Scientist: The target is the signal recognition particle 19 kDa protein from a Candidatus Bathyarchaeota archaeon.

Target sequence: MRSLCKVFTVKLPGKAIVWLVYLDANLPRRLGRKVPKSLAIEAPTLSELTEACKRLKLEFQLREDARYPRIWWGRRGYIIVDKFASKSKLLKTLALEIRRLRNEKAEYGRR

Starting nanobody, numbered sequentially: EVQLVESGGGLVQAGGSLRLSCVASGISEESDTMAWYRQPPGNERDWVATIGSVLIAYADSVKGRFTVSRDNAKNTLYLQMNSLEPEDTATYYCWDFKQRIWGQGTLVTVSS

A model of the two together, with the target as the first chain:
Amino acid sequence: MRSLCKVFTVKLPGKAIVWLVYLDANLPRRLGRKVPKSLAIEAPTLSELTEACKRLKLEFQLREDARYPRIWWGRRGYIIVDKFASKSKLLKTLALEIRRLRNEKAEYGRR
Amino acid sequence: EVQLVESGGGLVQAGGSLRLSCVASGISEESDTMAWYRQPPGNERDWVATIGSVLIAYADSVKGRFTVSRDNAKNTLYLQMNSLEPEDTATYYCWDFKQRIWGQGTLVTVSS
Repeated sequence: MRSLCKVFTVKLPGKAIVWLVYLDANLPRRLGRKVPKSLAIEAPTLSELTEACKRLKLEFQLREDARYPRIWWGRRGYIIVDKFASKSKLLKTLALEIRRLRNEKAEYGRR
Repeated sequence: EVQLVESGGGLVQAGGSLRLSCVASGISEESDTMAWYRQPPGNERDWVATIGSVLIAYADSVKGRFTVSRDNAKNTLYLQMNSLEPEDTATYYCWDFKQRIWGQGTLVTVSS
């Protein structure tokens, strides 16, 4: 039987695949990070990623248990989201929205 | 049935301007986010610009020259294209992310 290992990226018409590791500040680019470290997120979660999509009014599908091919032991999961921009701009937009989420939570905690 | 109809394309000299329109008809629900794409001859469809109630974004190759806008009362998406270059020659399509449909496209030819 042929290997059915997941390819690094699957490009869908009108949609993009966003792995959680793409945004992970603790990973080097060779292991999957796809945004500058200055924009990346420390210990990102799928909950944060999906909430960012909701706030940006983007439709998405969640895949919680998938393992990124090069990081079997690492953070799991990806989303399939409307490709509203180039992949690079899309990833940066999602990272920035997660930062906004975290800033809002930090403000609630200072009450 | 929902349809998107692009218009405003044509032949223009380099440095010129055009305004493209995309009219949505047969609407059952308004989409929040729409985009312009273009397909140069013999090439894949490339993203140009996106506009929604929260989002606005431009491809690097058109930033500063193109402006996306819309008139919700008329269900019309616009693309104002200034300082056109021969590399902008393409068929321009609008895309509705909710309806997941393309228009038929409008051809823009920029001569040098």

All structures and binding outcomes here are predictions from modeled complexes, not measurements.

The first candidate is T50W. The binder's Thr50, in CDR2, lies against target Phe84 and hydrogen-bonds to its backbone. Does the candidate retain, exceed or fall short of the starting design's predicted binding?

Colleague: It falls far short, and no reliable binding pose emerges. Tryptophan lacks threonine's hydroxyl and is probably too bulky so close to the target backbone. The starting design remains our template, the best design so far.

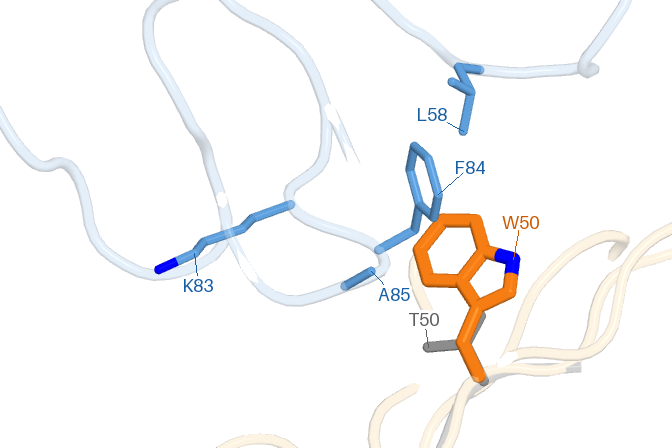
T50W overlaid on the earlier pose near target Lys83, Phe84 and Ala85, with the old side chain gray, the new one orange and target residues blue. These views use one predicted model apiece and draw its polar contacts as dashes; some don't hold up in repeat predictions, and the text doesn't count them.

Scientist: Next is L55S, in CDR2, where leucine contacts target Leu58 and Phe84. Suppose I claim it binds better than the template. Do you agree?

Colleague: I disagree; predicted binding is far worse, with no dependable pose. A small polar serine probably leaves those hydrophobic target side chains uncovered.

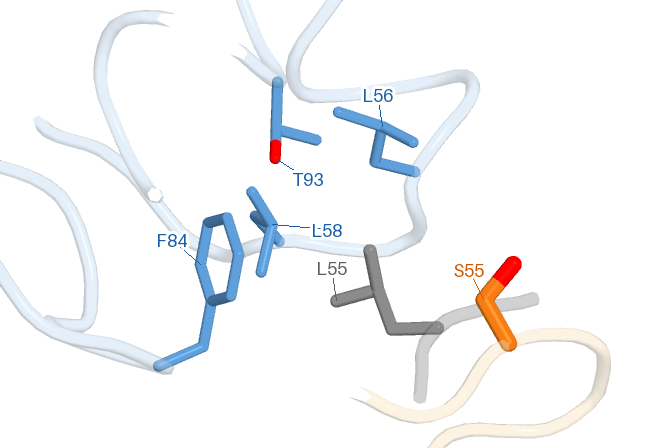
L55S overlaid on the earlier pose near target Leu56, Leu58 and Phe84.

Scientist: A57L changes a CDR2 alanine that only grazes target Ala85. Should it bind worse than the template?

Colleague: No, it is predicted to bind better. Leucine reaches target Phe84 and Lys89, likely burying nonpolar surface that alanine is too short to cover. This candidate becomes the template.

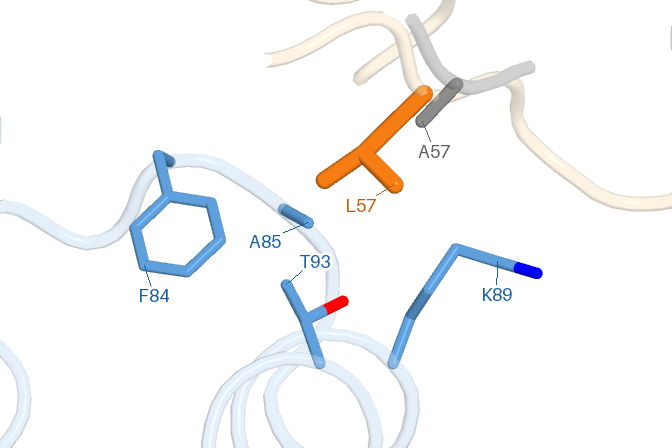
A57L beside target Phe84, Ala85 and Lys89.

Scientist: The binder's Trp95, in CDR3, rests against target Leu12 and Pro13. Tell me whether W95E gains or loses affinity.

Colleague: It loses a great deal of predicted affinity. Glutamate makes no lasting target contact, and the binder shifts position. This nonpolar stretch of loop presumably suits a ring, while offering a charge nothing to pair with.

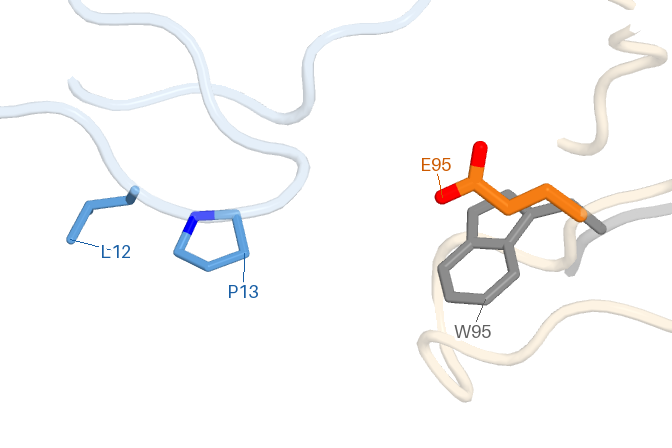
W95E near target Leu12 and Pro13.

Scientist: In the template, the binder's Leu55 touches target Leu56, Leu58 and Phe84. Does L55D match, exceed or fall short of the template's binding?

Colleague: It falls far short in the prediction, and the complex has no trustworthy arrangement. Burying aspartate among hydrophobic residues would mean stripping water from a charge. Together with serine, this suggests the position needs a nonpolar side chain.

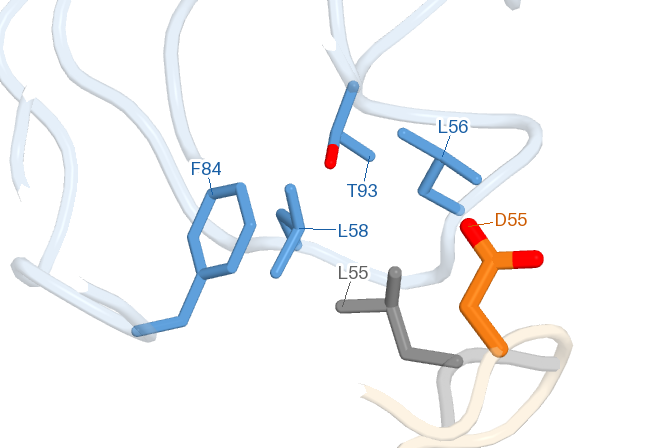
L55D overlaid on the earlier pose near target Leu56, Leu58 and Phe84.

Scientist: T50F replaces the threonine that touches target Phe84 and bonds to its backbone. Would you agree that it makes a better binder?

Colleague: No, the modeled binding is far worse. The ring contacts target Leu56 and Phe84, but the hydrogen bond from this position disappears and the pose moves. The binder's Thr33, Tyr37 and Trp47 find new contacts, while its Val54 loses target Leu56 and Lys57, and its Leu55 loses target Leu58. The ring seems to fit only by displacing CDR2.

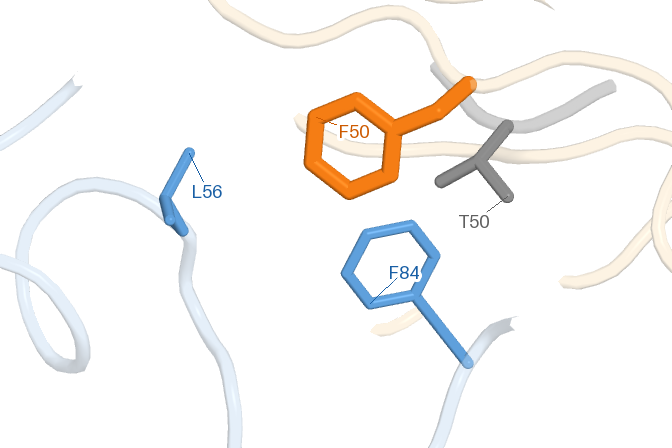
T50F beside target Leu56 and Phe84.

Scientist: W95Y puts tyrosine in place of the tryptophan lying against target Leu12 and Pro13. Should we expect weaker binding?

Colleague: No, stronger binding is predicted, and this becomes the template. Tyrosine keeps both contacts, while the binder's Arg100 loses a hydrogen bond to the backbone of target Pro13. The contacts don't explain the gain, though the smaller ring may fit more comfortably.

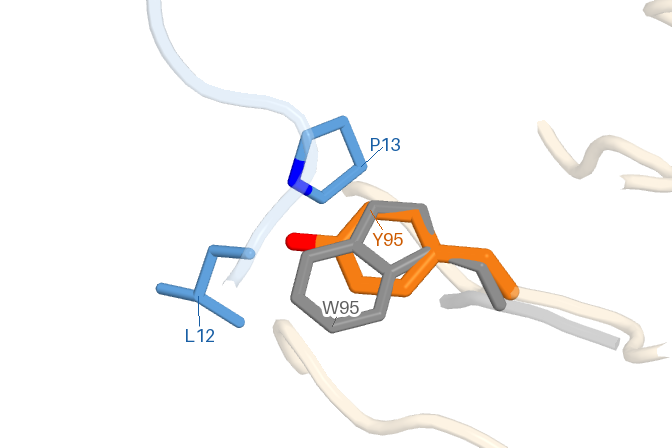
W95Y beside target Leu12 and Pro13.

Scientist: The binder's Ser53, in CDR2, only brushes target Lys57 in this template. Does S53I gain or lose affinity?

Colleague: Neither; predicted affinity is about unchanged. Isoleucine settles against that lysine, while the binder's Trp102 loses contact with target Leu12. The two changes may offset each other. The template keeps serine.

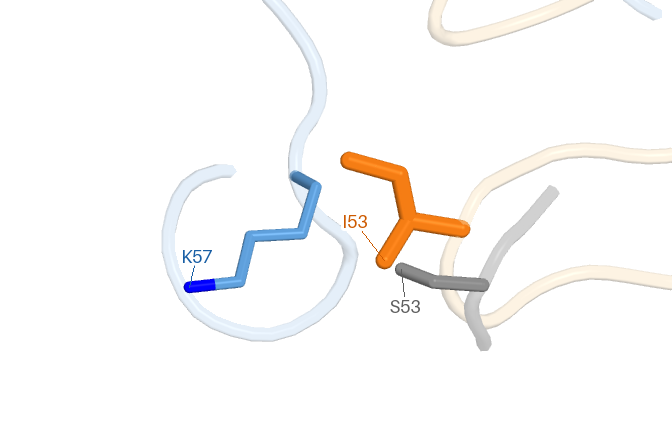
S53I beside target Lys57.

Scientist: D32N removes the charge from a CDR1 aspartate in slight contact with target Lys57. How does its binding compare with the template's?

Colleague: It is predicted to retain about the same binding. Asparagine has no persistent target contact, and the binder's Arg45 loses its contact with target Val10. The aspartate apparently contributes little here, despite the nearby positive charge. The template is unchanged.

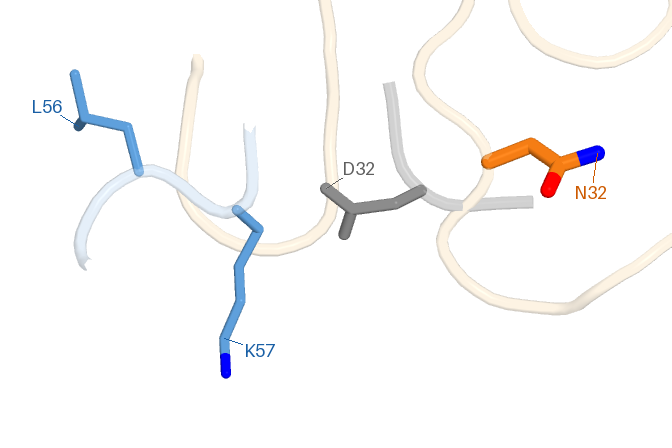
D32N near target Leu56 and Lys57.

Scientist: The binder's Thr50 still hydrogen-bonds to the backbone of target Phe84. I claim T50S binds better than the template. Agree or disagree?

Colleague: Disagree; it is predicted to bind worse. Serine keeps the hydrogen bond, so that bond alone seems insufficient. Binder Arg45 loses target Val10, but that also happens with D32N at no evident cost. Threonine's methyl group may fill a small space or hold the hydroxyl in position.

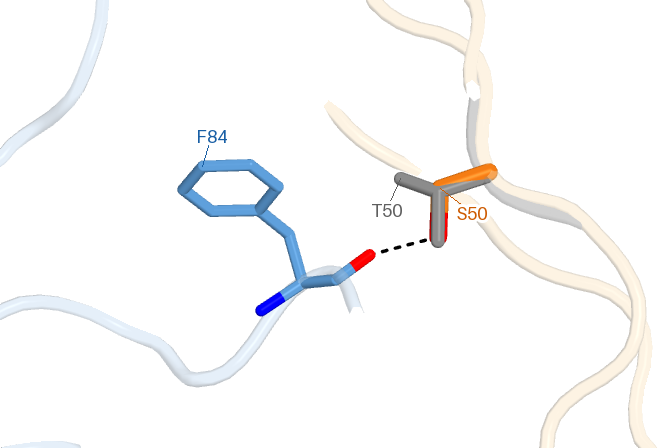
T50S beside target Phe84, with the old binder overlaid on the new pose.

Scientist: T50L swaps that same threonine, with its bond to target Phe84, for leucine. Should it bind worse?

Colleague: Yes, far worse in the prediction, with no convincing pose. Leucine is larger and its side chain cannot form the hydrogen bond; both differences probably matter.

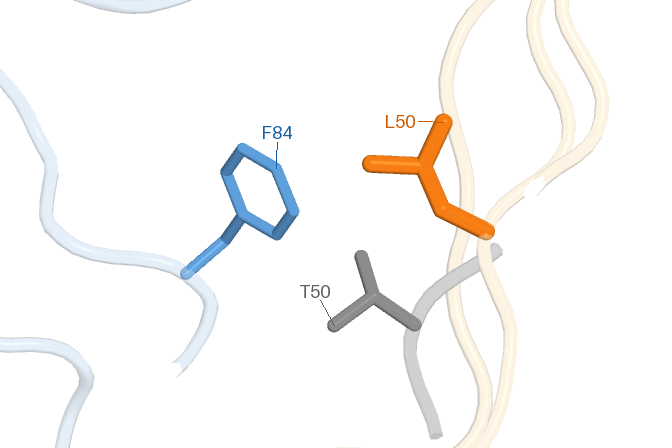
T50L near target Phe84.

Scientist: The binder's Leu57 contacts target Phe84 and Lys89. Tell me whether L57V gains or loses affinity.

Colleague: Neither, as computed affinity stays about level. Valine keeps the contact with Phe84 and gives up Lys89, suggesting that reaching the phenylalanine is what improves on alanine. Leucine stays in the template.

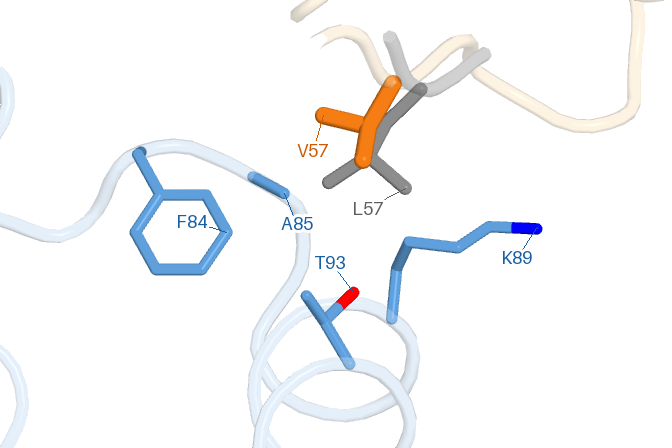
L57V near target Phe84, Ala85 and Lys89.

Scientist: T50I replaces the threonine bonded to target Phe84's backbone with another beta-branched residue. Does it retain, exceed or fall short of the template's binding?

Colleague: The prediction falls far short, and no credible pose appears. Branching alone evidently isn't enough. Every replacement at this position is consistent with a tight space that needs both threonine's hydroxyl and its size.

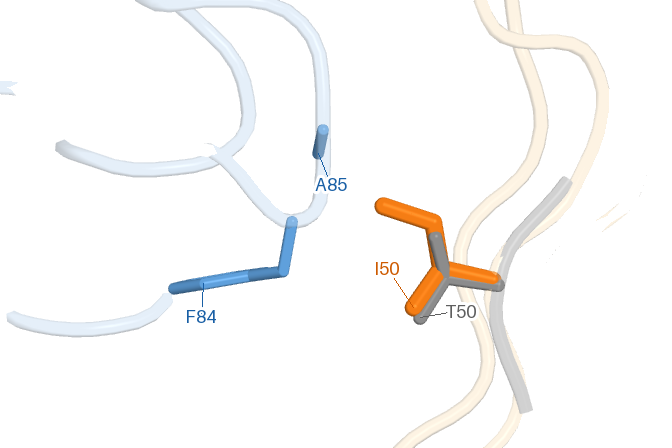
T50I overlaid on the earlier pose near target Phe84 and Ala85.

Scientist: The binder's Arg100, in CDR3, forms a salt bridge with target Asp82 but sits near the positive target Lys15. Say I claim R100I binds better. Do you agree?

Colleague: I disagree; predicted binding is about equal. Isoleucine contacts target Leu12, and binder Arg45 loses target Val10. Relief from repulsion and the new nonpolar contact may compensate for the lost salt bridge. The template keeps arginine.

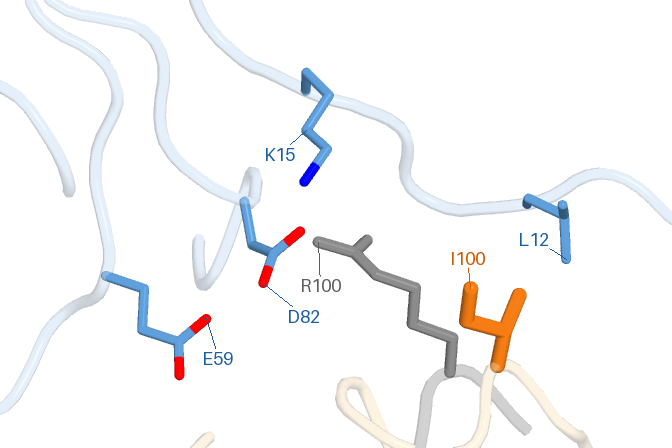
R100I near target Leu12, Lys15, Glu59 and Asp82.

Scientist: L55F changes the leucine that touches target Leu56, Leu58 and Phe84. Should it bind worse than the template?

Colleague: No, it is expected to bind better, and it becomes the template. Phenylalanine contacts target Leu56 and Phe84, though no longer Leu58. Elsewhere, binder Ser53 gains a hydrogen bond to the backbone of target Leu56 and firmer contact with Lys57, while binder Arg100 adds a salt bridge to target Glu59. The ring likely suits the hydrophobic patch and seats the binder so that these polar contacts can form.

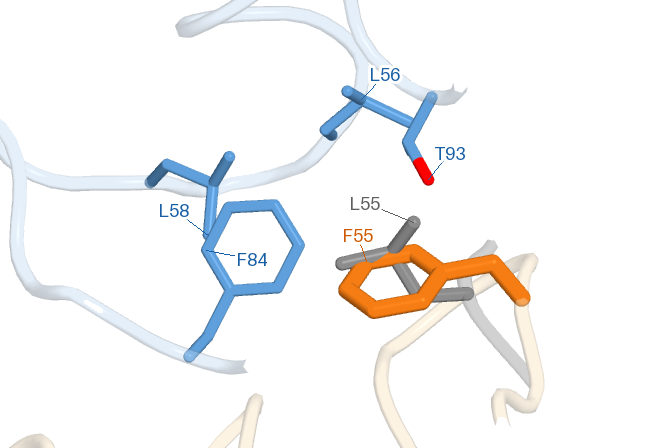
L55F near target Leu56, Leu58 and Phe84.

Scientist: The binder's Arg100 now pairs with both target Glu59 and Asp82, still close to Lys15. Does R100L gain or lose affinity?

Colleague: It loses heavily in predicted affinity. Leucine only skims target Leu12, both salt bridges go, and binder Ser53 loses its bond to target Leu56. Arginine may matter more with two acidic partners than with one, which would fit the neutral R100I result on the earlier template.

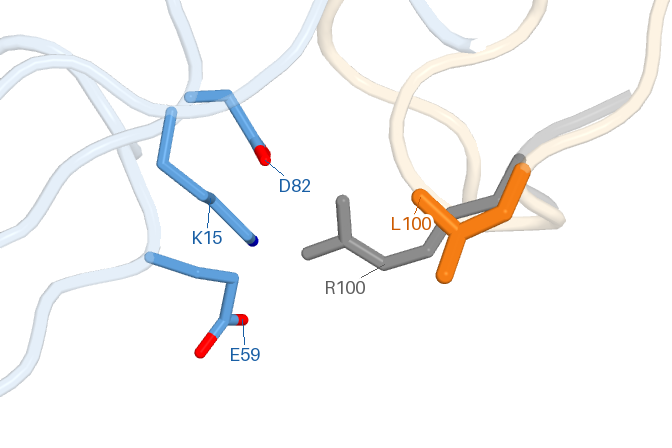
R100L near target Lys15, Glu59 and Asp82.

Scientist: S53I comes up on this template, where the serine bonds to target Leu56's backbone and touches Lys57. Does it retain, exceed or fall short of the template's binding?

Colleague: It falls short in the prediction. Isoleucine still touches Lys57, but the hydrogen bond is gone. Binder Asp32 also loses target Lys57, and binder Arg100 loses its bridge to target Glu59. The same mutation is neutral when serine makes no such bond, so its cost probably depends on what the hydroxyl is doing in each template.

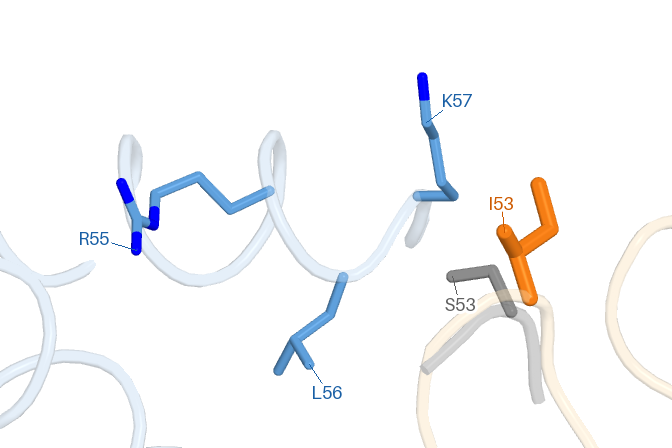
S53I near target Arg55, Leu56 and Lys57.

Scientist: R100E reverses the charge of the residue that bridges target Glu59 and Asp82 near Lys15. I claim it binds better. Agree or disagree?

Colleague: Disagree; predicted binding is far worse, and no pose can be assigned with confidence. Repulsion from the two acidic residues probably outweighs any attraction to the lysine.

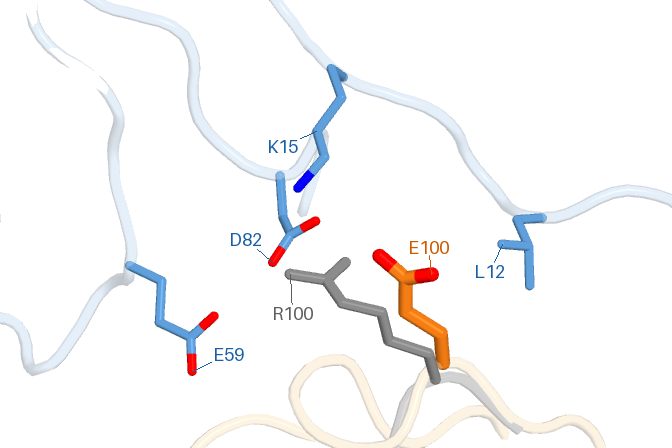
R100E overlaid on the earlier pose near target Lys15, Glu59 and Asp82.

Scientist: R100V puts valine in place of the arginine paired with target Glu59 and Asp82. Should it bind worse than the template?

Colleague: Yes, it is predicted to bind far worse. Valine contacts target Leu12, but the salt bridges vanish, as does binder Ser53's bond to target Leu56. Binder Lys63 also comes near the like-charged target Lys89. A small nonpolar contact apparently cannot replace these polar interactions, though without isoleucine on this template, the effects of side chain and template aren't fully separated.

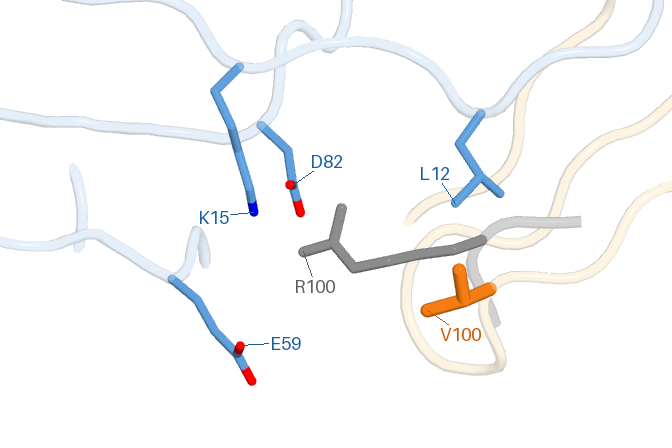
R100V near target Leu12, Lys15, Glu59 and Asp82.

Scientist: Which design is best overall?

Colleague: The one carrying A57L, W95Y and L55F. It is predicted to bind far better than the starting nanobody, and its interface is modeled with confidence.

Final sequence: EVQLVESGGGLVQAGGSLRLSCVASGISEESDTMAWYRQPPGNERDWVATIGSVFILYADSVKGRFTVSRDNAKNTLYLQMNSLEPEDTATYYCYDFKQRIWGQGTLVTVSS

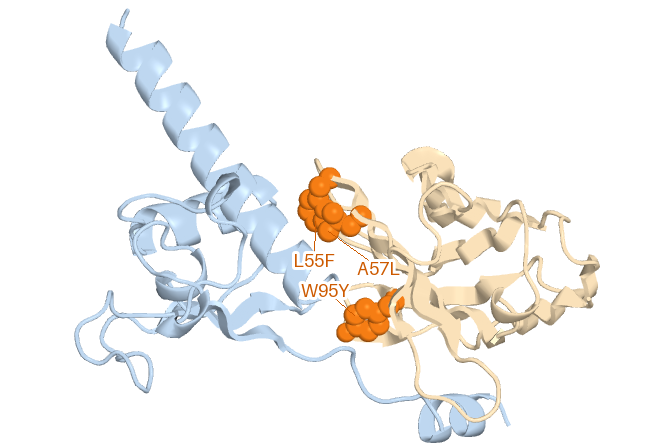
The whole final complex, with the target pale blue, the binder pale orange and the side chains changed by L55F, A57L and W95Y as orange spheres.

Scientist: So what does this target want from a binder?

Colleague: The predictions favor surrounding target Phe84 with CDR2 side chains: threonine at binder position 50 to bond to its backbone, phenylalanine at 55 to cover it and target Leu56, and leucine or valine at 57. At the target's Leu12 and Pro13 loop, they favor an aromatic residue at binder position 95, with tyrosine ahead of tryptophan.

With the binder's Phe55 in place, they also favor serine at 53 for target Leu56's backbone and arginine at 100 for target Glu59 and Asp82. Binder Trp47, Asp60, Phe97 and Trp102 contribute further contacts, including Asp60's salt bridge to target Lys89, but no candidate tests their importance.

The predictions argue against bulkier residues or serine at binder position 50, small polar or acidic residues at 55, and an acid at 95. Once Ser53 and Arg100 have their extra polar partners, they also argue against trading either for a nonpolar side chain, or reversing the arginine's charge.